# Fitting a minibinder to a Mucilaginibacter porin

Let's begin with the surface the binder covers. Our target is a porin family protein from Mucilaginibacter, and the site is a largely hydrophobic face of β-strands, edged by loops that carry a few charged side chains. The binder, 84 residues long, lies across it with helices and connecting loops.

Here is the target: MKKIYLILGFLLFSCLFFTDAKAQSSGDWHFDIGPNVAIPIRNLSYYTSLGIGADVAATTNITTEVAVGGRANYSYFIGKTPLLATESHGASVINITADGSYTFPMNIYAGVDLGVGFLSSNGQSDTEFARIFNLGYKWDQSKQHTYIFTVYFDQTTYQKCLGVRAAVRL

And here is the starting binder: DDDDDDDDEEEEEEVVKQLKSLLKMLSERGLFFPPLNDFVNKNFPEDNEEGDEALKGLVHFFFGDDYEMAFFFLHLAAAFVAAQ

Folding the sequences together gives this model.
Amino acid sequence: MKKIYLILGFLLFSCLFFTDAKAQSSGDWHFDIGPNVAIPIRNLSYYTSLGIGADVAATTNITTEVAVGGRANYSYFIGKTPLLATESHGASVINITADGSYTFPMNIYAGVDLGVGFLSSNGQSDTEFARIFNLGYKWDQSKQHTYIFTVYFDQTTYQKCLGVRAAVRL
Amino acid sequence: DDDDDDDDEEEEEEVVKQLKSLLKMLSERGLFFPPLNDFVNKNFPEDNEEGDEALKGLVHFFFGDDYEMAFFFLHLAAAFVAAQ
């Protein structure tokens, strides 16, 4: 039963890519770079606090509204002292993901990132299936650059966080 | 269906209800390109239990049991749409 929800969700997303196979603008790539700030949630929040990092993305529009591509992001979460100790250990998070997004006429976008997450803390590392939801705004009043502001939620189990990123489209 | 998860199921159902309301608003304002608009209206009307289950699956996939985060994003999206 619960597999039906994932299948329907993937079918909905897949229909966006295959419904009109004669997509335009497939040769135009956009490269985004900028910082991120995040707060840890659940497991990550027990031993870390504020996270800061950087984000790069390369995307191409397959329709006017739909873009696909890839993203790599890094966040370092500052360690905090656990209740029973005076030592703290930060955490480094790297996500390498496929990115898909839909941009509405008012330059608001919703998107997802699916891929691999790497968590490292206290000499230990973990590899997980990364799942990130993005909601953002593309500010393009500058003739030179588009600026992209995003709120995101990383649902990846041991690196769960809520963050914001600000990027410049080169 | 399952009685052991009543509190979680109530929040999950409220998330799905608000998500359907947002999808309806986006559709009514013409913000979905035609194939997506047709898909949304066909699969996620108020009286479609299979659609409801699919939306529950999507919410769980991207937000897990963190329903306050799902609500945060729904309200943020609705605020963006209302401001436009």

Every structure and outcome we discuss is a model's prediction, with no experiment behind it. Each design makes one substitution in the parent, meaning the best design so far, and is compared with that parent.

## 1. F61W

We start in the binder's third helix with F61W, and predicted affinity decreases sharply. The parent's Phe61 rests against target Leu114, Phe129 and Arg131, and makes a backbone hydrogen bond to that arginine. With tryptophan, the binder has no reliable placement. The larger ring may not fit, and we keep phenylalanine.

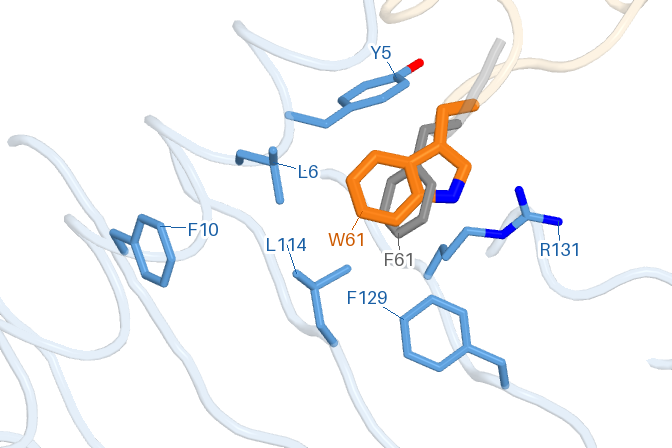
F61W near target Leu114, Phe129 and Arg131, with the old side chain gray, the new one orange and target residues blue, as in all close-ups. Dashes in these pictures mark polar contacts in a single prediction; the text counts only contacts that most of the models share.

## 2. F73Q

With F73Q, in the fourth helix, predicted binding is much weaker. Binder Phe73 sits at the heart of the site, among target Phe133, Leu135, Val151, Tyr152, Phe153 and Leu162. The glutamine variant yields no dependable complex, plausibly because a polar amide is a poor replacement for a ring in such greasy surroundings.

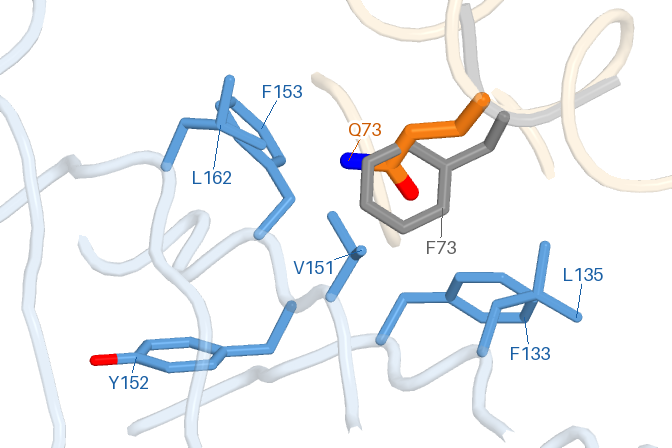
F73Q overlaid on the parent's pose, with target Phe133, Leu135, Val151, Tyr152, Phe153 and Leu162.

## 3. L36F

Next comes L36F, in the second helix, and predicted affinity falls a long way. Binder Leu36 leans on target Tyr102, whereas phenylalanine holds no lasting contact with the target. Both are hydrophobic, so shape is the likely difficulty: a rigid ring may not settle where a branched chain does.

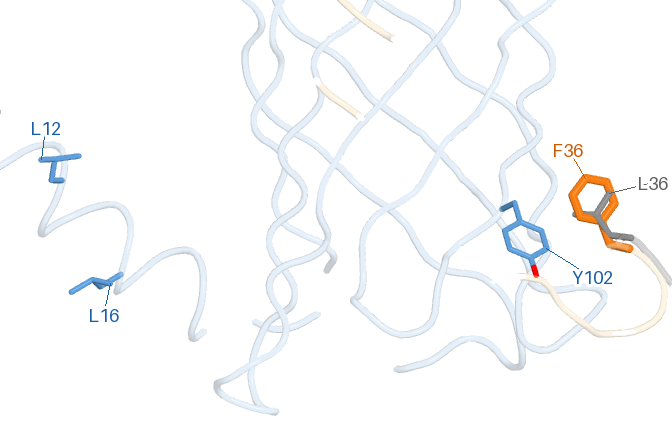
L36F with target Leu12, Leu16 and Tyr102.

## 4. V81I

V81I, near the end of the fourth helix, leaves predicted binding about the same. The binder's valine only grazes target Ile108, and so does isoleucine. The extra carbon appears to find nothing useful to do, and the parent stays.

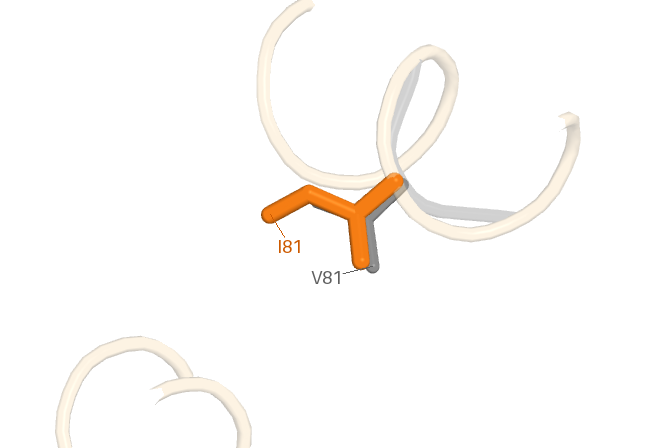
V81I, with no target residue near enough to be drawn.

## 5. F61Y

Back in the third helix, F61Y makes predicted binding far weaker. Tyrosine keeps the packing and backbone hydrogen bond with target Arg131, but loses Leu114 and Phe129. Elsewhere, binder Met69 picks up target Ile41, without rescuing the design. Taken with tryptophan, this suggests a hydrophobic niche that resists anything larger or more polar than phenylalanine.

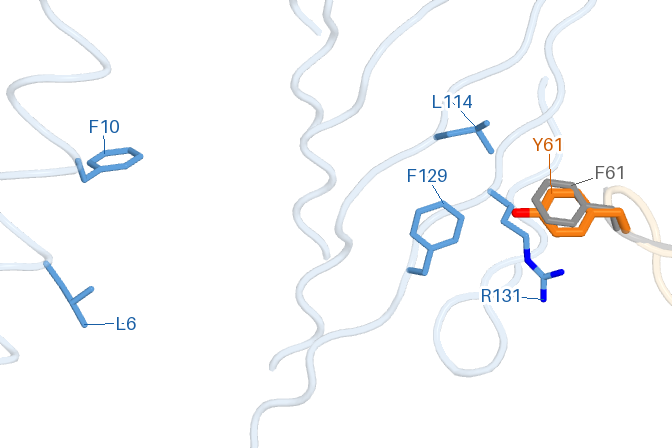
F61Y with target Leu114, Phe129 and Arg131.

## 6. D66I

Now D66I, in the loop before the fourth helix, brings a steep decrease in predicted affinity. Binder Asp66 forms salt bridges with target Arg42 and Lys160, and lies against Arg42 and Phe153. Isoleucine cannot pair with those charges, which may be why the variant has no well-defined position on the target.

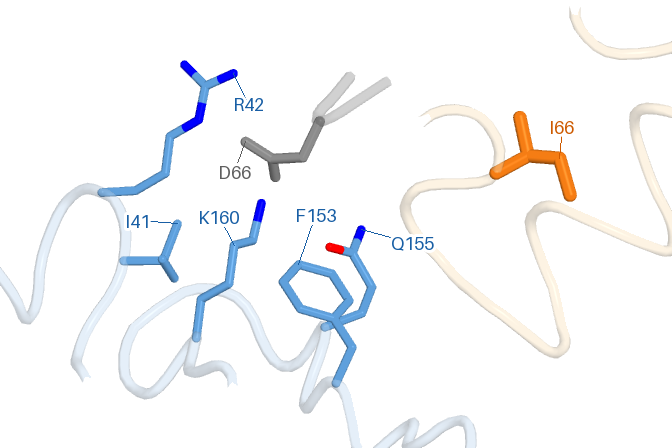
D66I overlaid on the parent's pose, near target Arg42, Phe153 and Lys160.

## 7. F39I

After F39I, in the second helix, predicted affinity is essentially unchanged. Neither side chain stays in touch with the target, which probably explains the tolerance. Binder Phe33 does gain a contact with target Val66, but with no clear benefit, so we retain the parent.

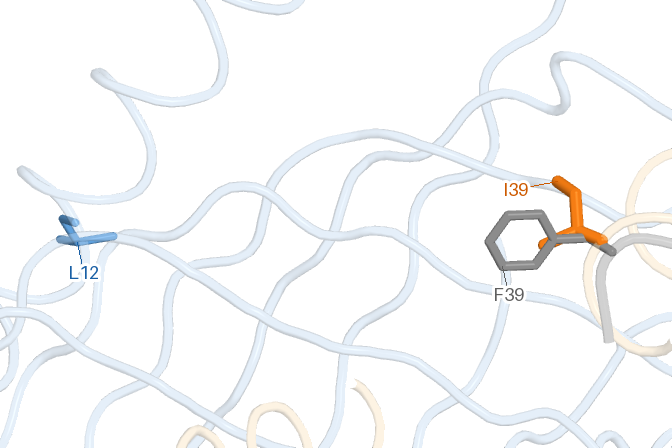
F39I with target Leu12.

## 8. M69K

M69K, early in the fourth helix, gives much weaker predicted binding. Binder Met69 nestles against target Phe153 and Leu162; with lysine, the placement of the binder becomes uncertain. The two chains are similarly long, so the likely problem is a positive charge on a hydrophobic patch, with target Lys160 nearby.

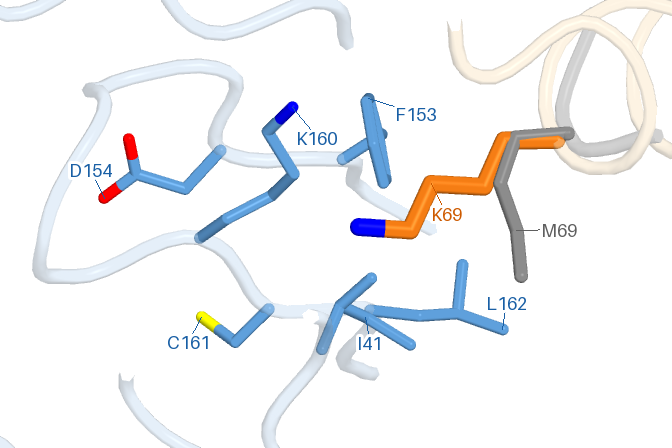
M69K overlaid on the parent's pose, near target Ile41, Phe153, Lys160 and Leu162.

## 9. G64N

For G64N, in the loop after the third helix, predicted affinity drops steeply. Binder Gly64 merely brushes target Gln155, yet the asparagine variant has no trustworthy pose. So slight a contact doesn't explain the loss. Perhaps the loop needs glycine's backbone freedom to position the binder's Phe63 and Asp66.

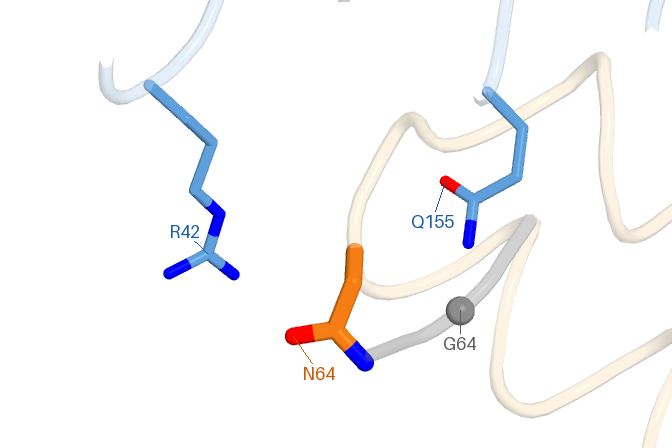
G64N overlaid on the parent's pose, with target Arg42 and Gln155.

## 10. P35N

Predicted binding is far weaker with P35N, in the second helix. Binder Pro35 has no persistent target contact, and asparagine only skims target Thr19. Meanwhile, binder Leu31 loses its packing against target Phe104. The effect may therefore be indirect, with proline's rigidity holding the preceding loop in shape.

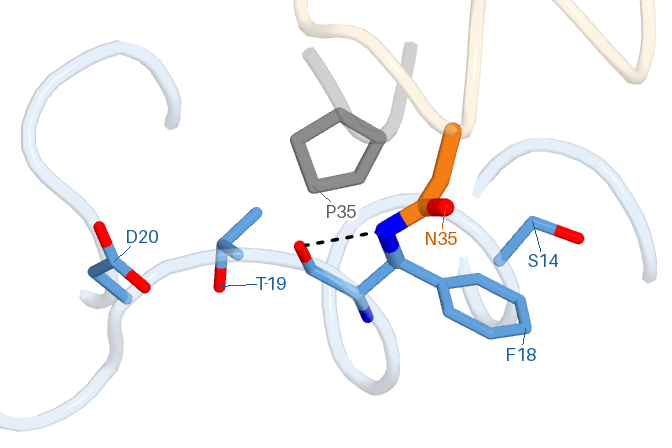
P35N with target Ser14, Phe18, Thr19 and Asp20.

## 11. F32I

Within that loop, F32I causes a large decrease in predicted affinity. Binder Phe32 lies against target Phe104, while isoleucine makes just a glancing contact with target Tyr102. The binder's Leu31 also comes away from Phe104. The ring seems to help seat its neighbor as well as making a contact of its own.

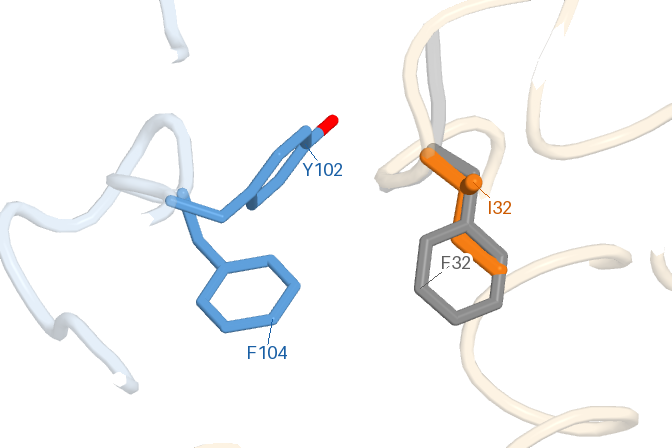
F32I with target Tyr102 and Phe104.

## 12. F73H

We return to the fourth helix with F73H, and predicted binding is much weaker. Phenylalanine's fit among target Phe133, Leu135, Phe153 and their neighbors gives way to an unresolved binding mode. Histidine is aromatic, but smaller and more polar. Together with glutamine, it suggests that this position needs nonpolar bulk.

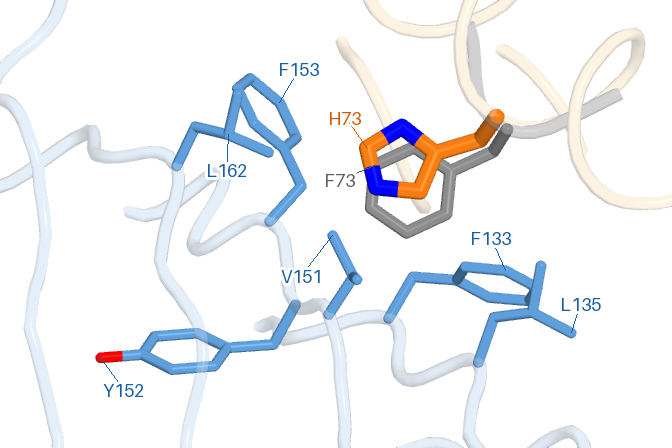
F73H overlaid on the parent's pose, with target Phe133, Leu135, Val151, Tyr152, Phe153 and Leu162.

## 13. L76Y

One turn along, at L76Y, predicted affinity decreases heavily. Binder Leu76 fits against target Leu135 and Val151, but the tyrosine variant cannot be docked with any certainty. A longer ring tipped with a hydroxyl may crowd this aliphatic patch. Our parent is still the starting design.

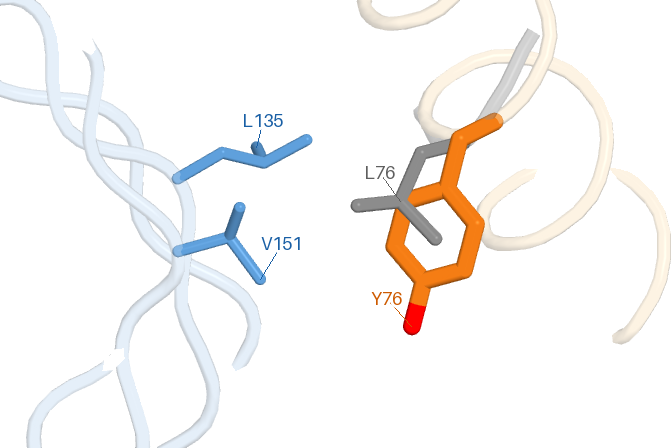
L76Y overlaid on the parent's pose, with target Leu135 and Val151.

## 14. M69I

With M69I, early in the fourth helix, predicted affinity increases. Methionine touches target Phe153 and Leu162; isoleucine keeps Phe153 and trades Leu162 for Ile41. Unlike lysine, it preserves the hydrophobic character here, and its compact, branched shape may fit more snugly. This design becomes the parent.

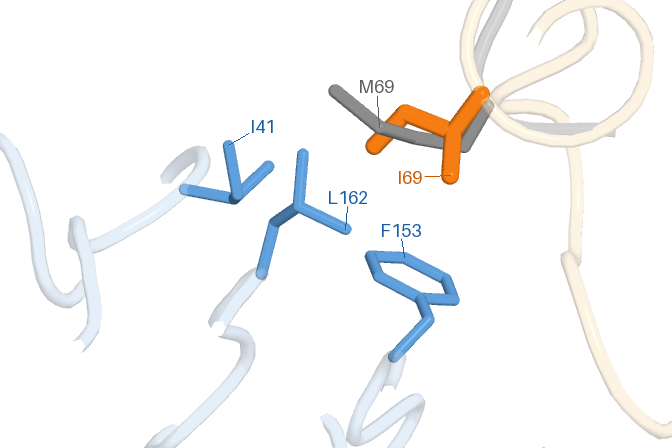
M69I with target Ile41, Phe153 and Leu162.

## 15. F80M

F80M, farther along the same helix, makes predicted binding stronger than in the parent carrying Ile69. Binder Phe80 contacts target Ile108 and Leu135. Methionine keeps both and also reaches Gly136. A flexible chain can plausibly follow the strand surface into the space that glycine leaves open. We carry this substitution forward.

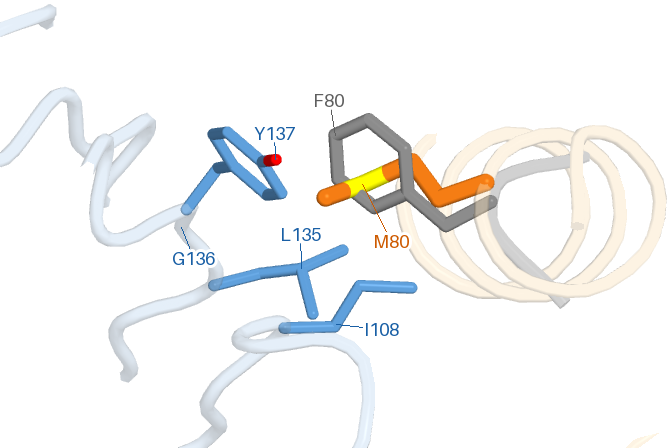
F80M, with the parent overlaid on the new pose, near target Ile108, Leu135, Gly136 and Tyr137.

## What this target wants

The best design overall is M69I+F80M, with stronger predicted binding than the start and a confidently modelled interface.

Its sequence is: DDDDDDDDEEEEEEVVKQLKSLLKMLSERGLFFPPLNDFVNKNFPEDNEEGDEALKGLVHFFFGDDYEIAFFFLHLAAAMVAAQ

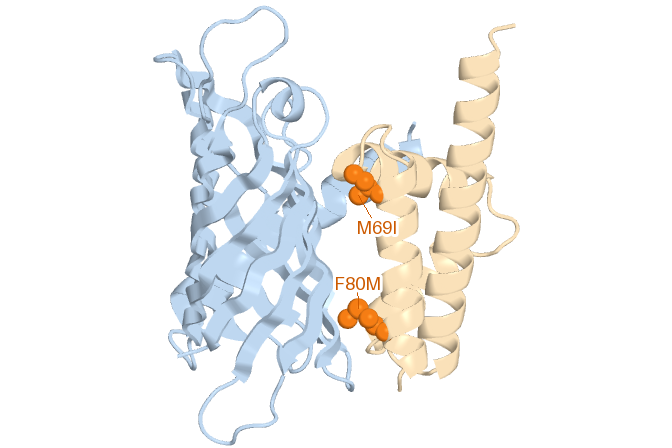
The final complex, with the target pale blue, the binder pale orange and the substituted side chains, Ile69 and Met80, as orange spheres.

So what do the predictions favor? At the center, they favor phenylalanine at binder position 73, among target Phe133, Leu135 and Phe153, and at position 61, against target Leu114 and Phe129. Binder Phe62, Phe63 and Phe72 extend this surface, though none is varied here. Along the fourth helix, the preference is for nonaromatic hydrophobic side chains: branched isoleucine at 69, leucine at 76 and flexible methionine at 80.

At the edges, the predictions favor binder Asp66 facing target Arg42 and Lys160. They also favor keeping binder Phe32 on target Phe104 and Leu36 on Tyr102, beside the backbone hydrogen bonds that binder Leu31 and Phe33 make to that tyrosine. Binder Pro35 and Gly64 appear worth preserving, probably for the backbone shapes they allow, while positions 39 and 81 tolerate isoleucine without gaining from it.

The predictions argue against polar or charged side chains on the hydrophobic face, bulkier rings at binder positions 36, 61 and 76, and removing the negative charge at 66.